Client: What surface of the target does this binder cover?

Consultant: The target is a DUF1854 domain-containing protein from Bacillota. The binder, a 65-residue minibinder with two helices and an arginine-rich N-terminal tail, lies across a surface made mostly of loops and strands, where hydrophobic patches are interspersed with charged side chains. All structures and binding changes here are computed predictions rather than measurements.

Client: The target sequence is: METAVKAASNSLAYAIDIGILDIDNAEFYVTPGGFTGLKYAGKDYKRISLRRALPIGNPMEYISVADKDNKEIGMIRSLSELSEKQYSIVVTELENRYYSPTVYEVKSVKDKLGYVYLELLIGRDDVKYMKNCAVKDVNKNIRLLDDDRLAIFDVDGNRYIVQSLAKLDKKSWKRLEPYLF

The starting binder, our first parent sequence, is: RRRRRRGVRMMTSAELEELIEPAREELARIMSLNDFGDLSEQDRDDLVFISDLIAKLEAALAAQQ

In silico complex, binder last:
Amino acid sequence: METAVKAASNSLAYAIDIGILDIDNAEFYVTPGGFTGLKYAGKDYKRISLRRALPIGNPMEYISVADKDNKEIGMIRSLSELSEKQYSIVVTELENRYYSPTVYEVKSVKDKLGYVYLELLIGRDDVKYMKNCAVKDVNKNIRLLDDDRLAIFDVDGNRYIVQSLAKLDKKSWKRLEPYLF
Amino acid sequence: RRRRRRGVRMMTSAELEELIEPAREELARIMSLNDFGDLSEQDRDDLVFISDLIAKLEAALAAQQ
């Protein structure tokens, strides 16, 4: 009985550590050494790390901010709360952690012995290139994020995002269609 | 209007509920990759992070009841 009460008290202490940052009083910045810093609540954290709690489903929401010792300072509720300058700094730092190329075209699909082999035209910003990848367990690893976005996870742990199925060319759509559901 | 305190505000029950199920889904995805031996170092790091987050969310939800 007392052990369970003590465990519950320890759980409440952990719950207090989950908090939402007051973004109006947060100043993210980049140091000369290329680290991201944060001035917040009278403290200057000269090296922080950022993580998306929901990198696939809700990548703009609930961004964990931790200090140099990996202790959470708080969460950004939504990146939409940030000013333009602050948004740029935070997103640049997040993108250094969460690279996920955009799929522009599906050039071929071959289904062999439990693997689906894809030839994808992928890229980010102004750079596009071809990538061959293999997907296993397609029900888990070709995944609708919503009505219009698709995530593909390959056997090497890479992920690729179709940003809009509606805007995808018809040949690419037809190649993916058997795996959407 | 968000409630403000020294540094951070507590997450609401709605925010906790909104986050916990998608977080469990993310853990399941990472654990599925582990079963195939395909975890990258980043995936291992994310596994530790998401597991700890879920524990905190469960504790926070229990405390609000």

What happens with the swap F36W?

Consultant: Binder F36, in helix 1, has no lasting contact with the target. Predicted affinity is essentially unchanged. Tryptophan finds no steady partner either, so the larger ring seems to add nothing, and the parent sequence stays.

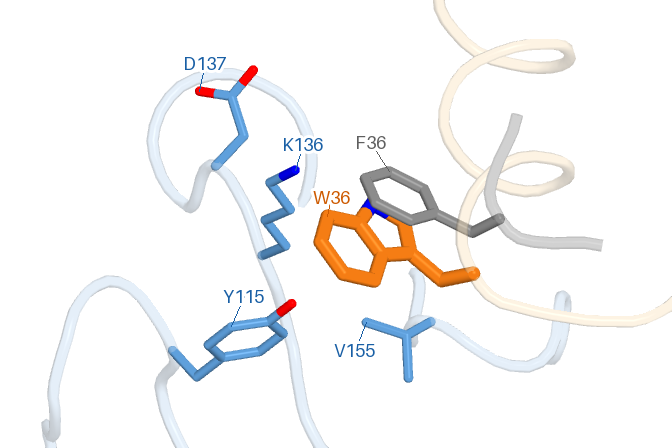
F36W near target Y115, K136, D137 and V155, with the old side chain gray, the new one orange and target residues blue. Here and below, any dashes link polar atoms that lie close in one sampled model; the text counts only contacts that most of the models share.

Client: And F36Y, replacing the same unengaged phenylalanine?

Consultant: This mutant comes out level in the prediction. The tyrosine rests against target K140, while binder L57 loses touch with target I18. The gain and loss may offset each other, and F36 is retained.

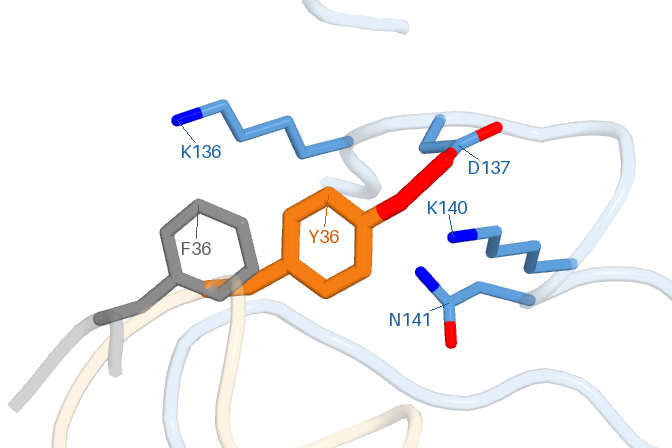
F36Y with target K136, D137, K140 and N141.

Client: What about L53Q, in helix 2?

Consultant: Binder L53 lies against target M75. The mutant is predicted to bind about as well as the parent sequence, which stands. Glutamine only grazes target I18, S64, E72 and M75, but binder M11 now reaches M75 and binder I50 meets target P55. Those neighbors may make up for the missing leucine.

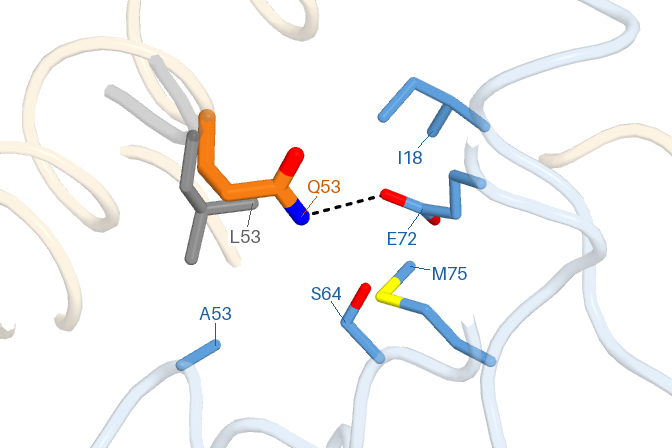
L53Q among target I18, A53, S64, E72 and M75.

Client: How does F36S fare, trading that unpartnered ring for a small polar group?

Consultant: Predicted affinity holds steady, and the swap is not kept. Serine has no persistent contact either. With tryptophan, tyrosine and serine all tolerated, this side chain appears to matter little in the starting design.

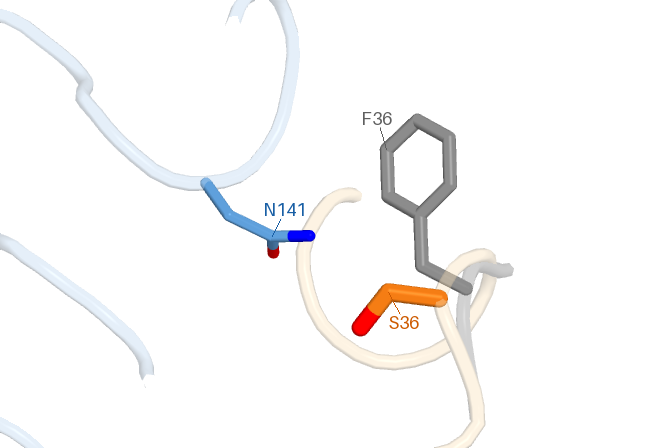
F36S near target N141, with the old binder laid onto the new pose.

Client: What does D45M do?

Consultant: Binder D45, in helix 2, forms salt bridges with target R51 and R97. The prediction shows no real change, so aspartate stays. Methionine merely brushes R51, the binder shifts, and its P22 leaves target L54. The contacts don't explain why losing the salt bridges costs so little.

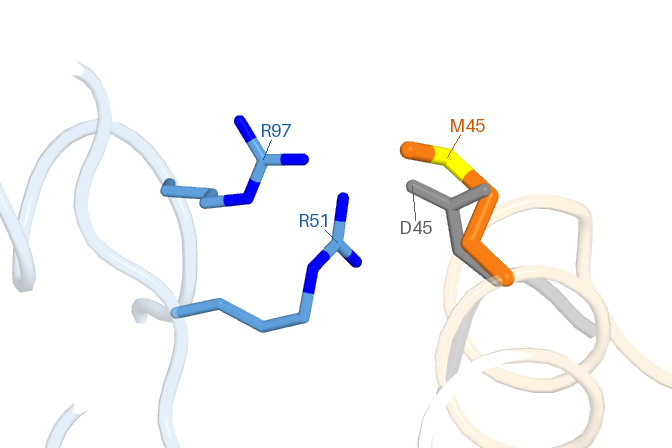
D45M beside target R51 and R97, with the old binder overlaid on the new pose.

Client: And D38E, in the loop between the helices?

Consultant: Binder D38 has no regular partner on the target. The mutant comes out neither ahead nor behind in the prediction and is set aside. Although the pose moves, glutamate remains unengaged, so a longer side chain with the same charge apparently reaches nothing useful.

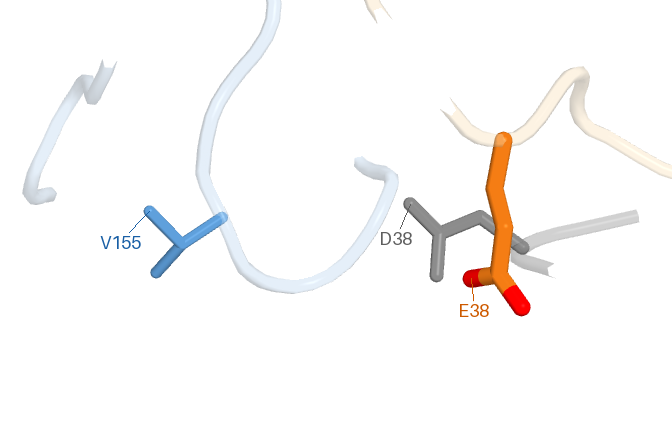
D38E with target V155.

Client: What comes of D46N?

Consultant: Binder D46, in helix 2, makes only glancing contact with target R51, R97 and Y98. Predicted affinity rises, and this mutant becomes the parent sequence. The binder repositions, with N46 settling against target P55 and binder M10 against target D17. Meanwhile, binder P22 and K56 let go of target L54 and I18, respectively. A neutral amide is generally easier to shield from water than a carboxylate, which may suit a place beside proline, though the shift itself could also contribute.

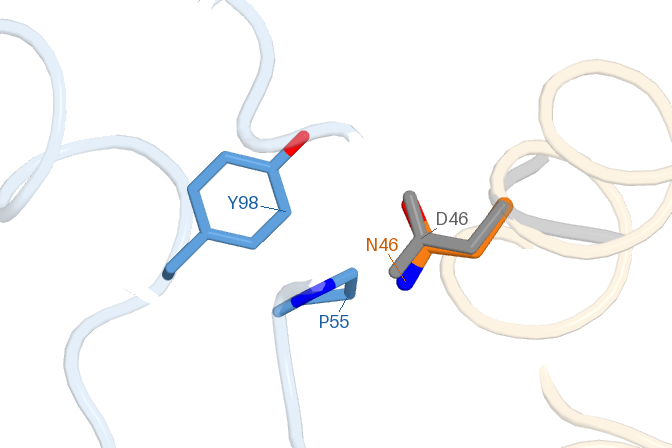
D46N with target P55 and Y98, the old binder superimposed on the new pose.

Client: With D46N in place, what about V8A?

Consultant: Binder V8, in the tail, nestles against target G19, L21 and Y40. There is little difference in predicted affinity, and valine stays. In a shifted pose, alanine touches target G19 and I20, binder K56 regains target I18, and binder M10 loses target D17. The interface seems able to adjust around a smaller side chain here.

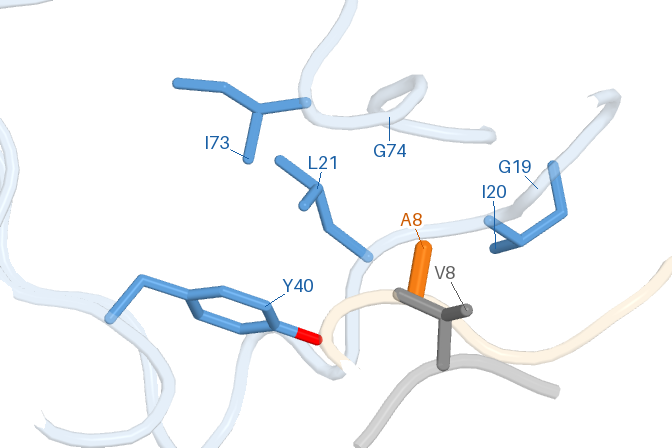
V8A among target G19, I20, L21 and Y40, with the old binder laid onto the new pose.

Client: How about L19W, in helix 1?

Consultant: Binder L19 sits against the ring of target Y62. Predicted affinity falls sharply, so the swap is dropped. Tryptophan still meets Y62 and also reaches target M75, while binder V8 loses target Y40. Its bulk may disturb how the binder seats itself: touching more of the target need not mean fitting it better.

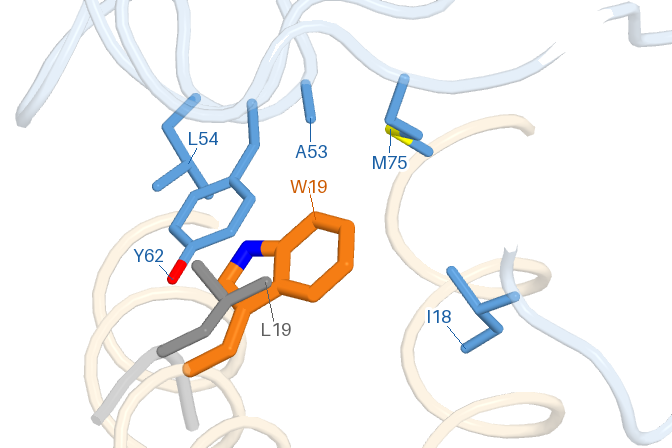
L19W among target I18, A53, L54, Y62 and M75.

Client: What does S32A do, further along that helix?

Consultant: Binder S32 makes no consistent contact in the parent sequence. The two designs are about even in the prediction, so serine remains. Alanine is likewise unengaged, and binder K56 picks up target I18. The hydroxyl looks dispensable in this setting.

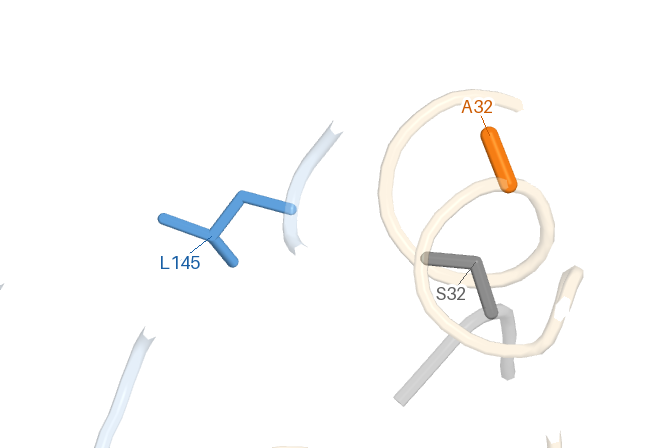
S32A near target L145.

Client: And L39R?

Consultant: Binder L39 is in the connecting loop, without a stable target contact. Predicted affinity stays much the same, and the parent sequence is unchanged. Arginine lies against target F153 but also approaches target R143, so repulsion between the positive charges may cancel what the new packing offers.

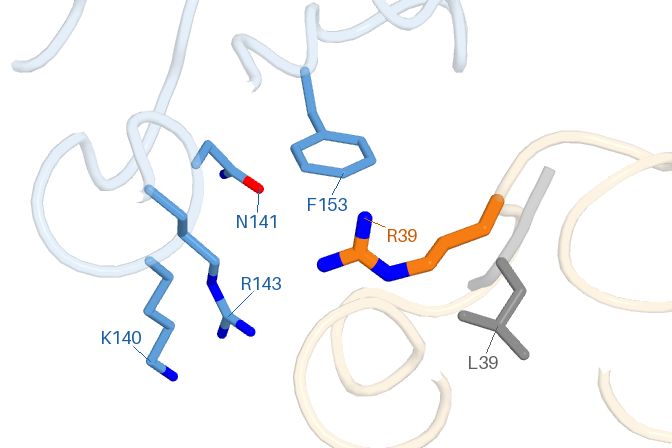
L39R with target K140, N141, R143 and F153, the old binder overlaid on the new pose.

Client: What happens with L19K, replacing the leucine that touches target Y62?

Consultant: That mutant comes out far behind in the prediction and is discarded. It cannot be placed reliably on the target, so there are no new contacts to interpret. One plausible reason is the cost of bringing a charged group into a hydrophobic contact.

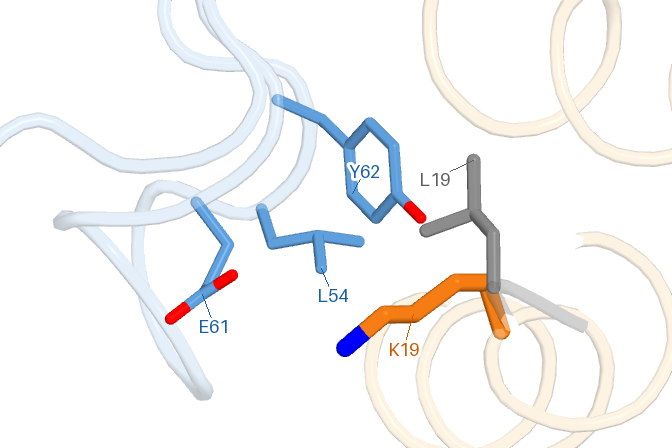
L19K with target L54, E61 and Y62.

Client: And L19S, at that same contact with target Y62?

Consultant: It is predicted to bind much worse, so leucine stays. Serine still touches Y62, as binder M11 now does, but binder V8 loses target Y40. Taken together, the bulky, charged and small polar replacements suggest that this site needs both leucine's hydrophobicity and something close to its shape.

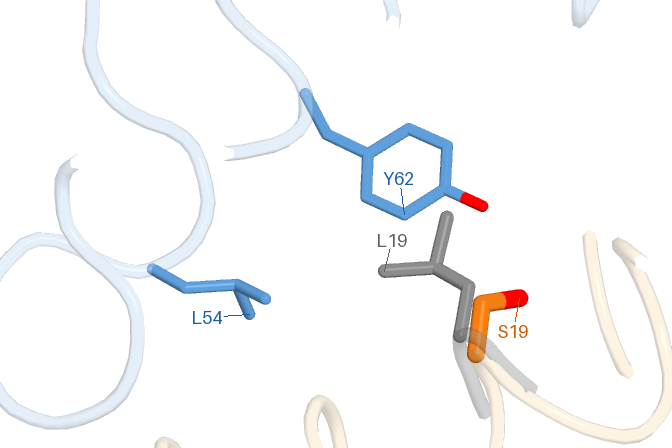
L19S beside target L54 and Y62.

Client: Back in the tail, what does M10I do?

Consultant: Binder M10 leans on target D17. The mutant comes out ahead in the prediction, making M10I/D46N the parent sequence. Isoleucine keeps that contact, and binder R5 gains a salt bridge to D17. Beta-branched residues favor an extended backbone, so isoleucine may help hold the tail along this target loop.

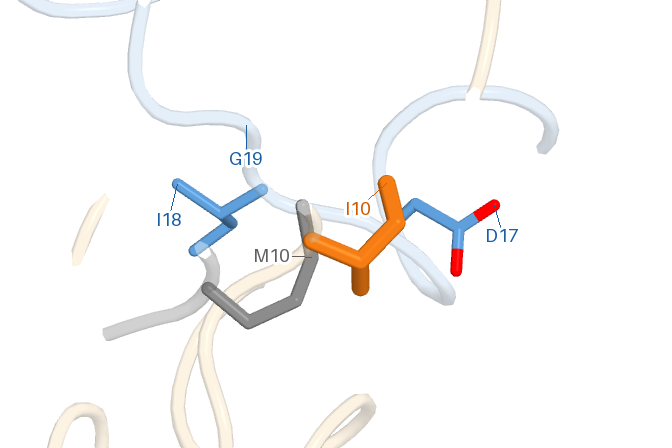
M10I alongside target D17, I18 and G19.

Client: What about R4N?

Consultant: Binder R4, also in the tail, just skims target D22. This mutant is predicted to bind better, and the parent sequence becomes R4N/M10I/D46N. Asparagine itself only brushes target D17 and I73, but other contacts rearrange. Binder R6 leaves the like-charged target K43, forms a salt bridge with target D67 and rests on I73. Binder S32 gains a backbone hydrogen bond to target R143. In exchange, binder R5 loses its bridge to D17, and binder G7 its hydrogen bond to target Y40. The benefit is probably indirect, arising from a better placed tail.

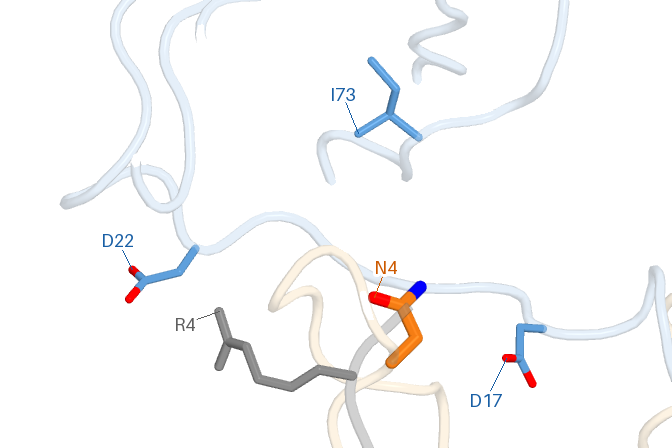
R4N with target D17, D22 and I73.

Client: How does D45E fare on that background?

Consultant: Binder D45 still pairs with target R51 and R97. Predicted affinity hardly moves, and the swap is not carried forward. Glutamate keeps only the bridge to R97. Since methionine is also tolerated in the starting design, the exact charge pairing here seems not to be decisive.

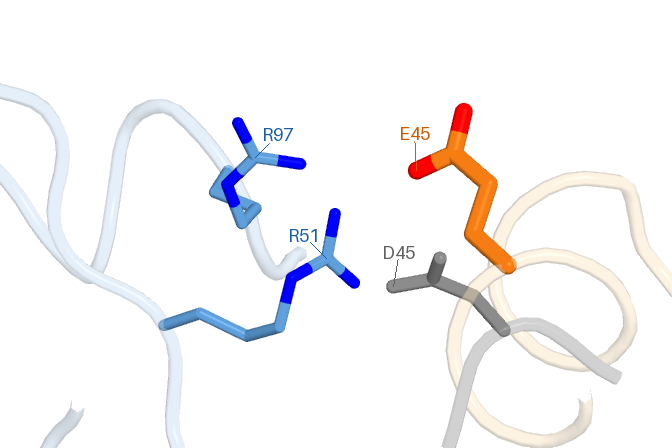
D45E beside target R51 and R97.

Client: And R6N?

Consultant: Binder R6 bridges to target D67 and lies against target I73. The prediction is roughly a tie, so arginine stays. Asparagine hydrogen-bonds to target K43 instead, while binder S32 loses its bond to target R143 and binder D43 its salt bridge with target R159. The new bond may compensate in part, but the contacts don't fully explain the tie.

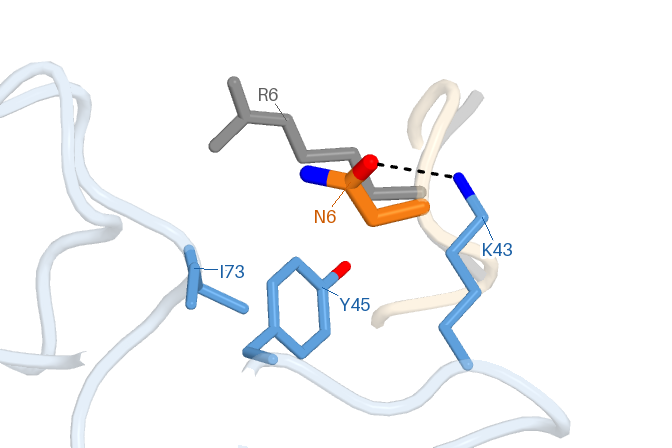
R6N with target K43, Y45 and I73.

Client: Which design is best overall?

Consultant: R4N/M10I/D46N, which is predicted to bind far better than the start and has a confidently modelled interface. Its sequence is: RRRNRRGVRIMTSAELEELIEPAREELARIMSLNDFGDLSEQDRDNLVFISDLIAKLEAALAAQQ

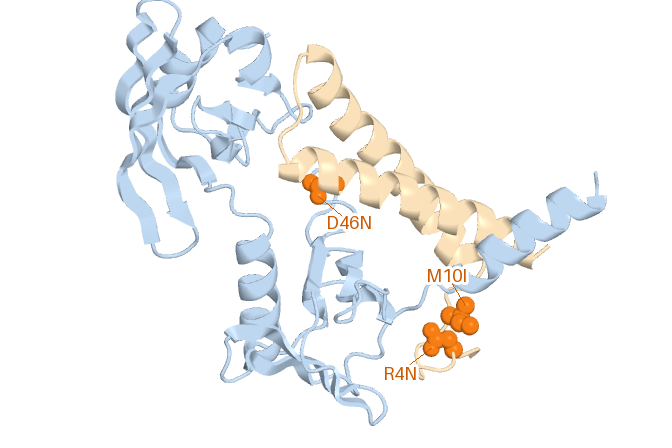
The final complex, with the target pale blue, the binder pale orange and the side chains changed by R4N/M10I/D46N as orange spheres.

Client: So what does this target want from a binder?

Consultant: The predictions most clearly favor a medium-sized hydrophobic side chain, leucine, at binder position 19 against target Y62. They also favor neutral asparagine over aspartate at 46 beside target P55, isoleucine over methionine at 10 beside target D17, and asparagine over arginine at 4.

In the modelled interface, the tail follows target I18 and I20 through backbone hydrogen bonds from binder M11 and R9. Helix 1 pairs binder E18 with target R77 and sets binder E26 and R29 against the loop around target I56. On helix 2, binder F49 covers target R51, A53 and S64, and binder L57 meets target I18. No swap probes these positions, so their importance is inferred from structure alone.

Binder positions 6, 8, 32, 36, 38, 39, 45 and 53 tolerate the swaps tried without a predicted gain, even where a salt bridge disappears. Overall, the predictions favor keeping N4, I10, L19 and N46 in the binder, and avoiding a return to negative charge at 46 or a bulky, charged or small polar residue at 19.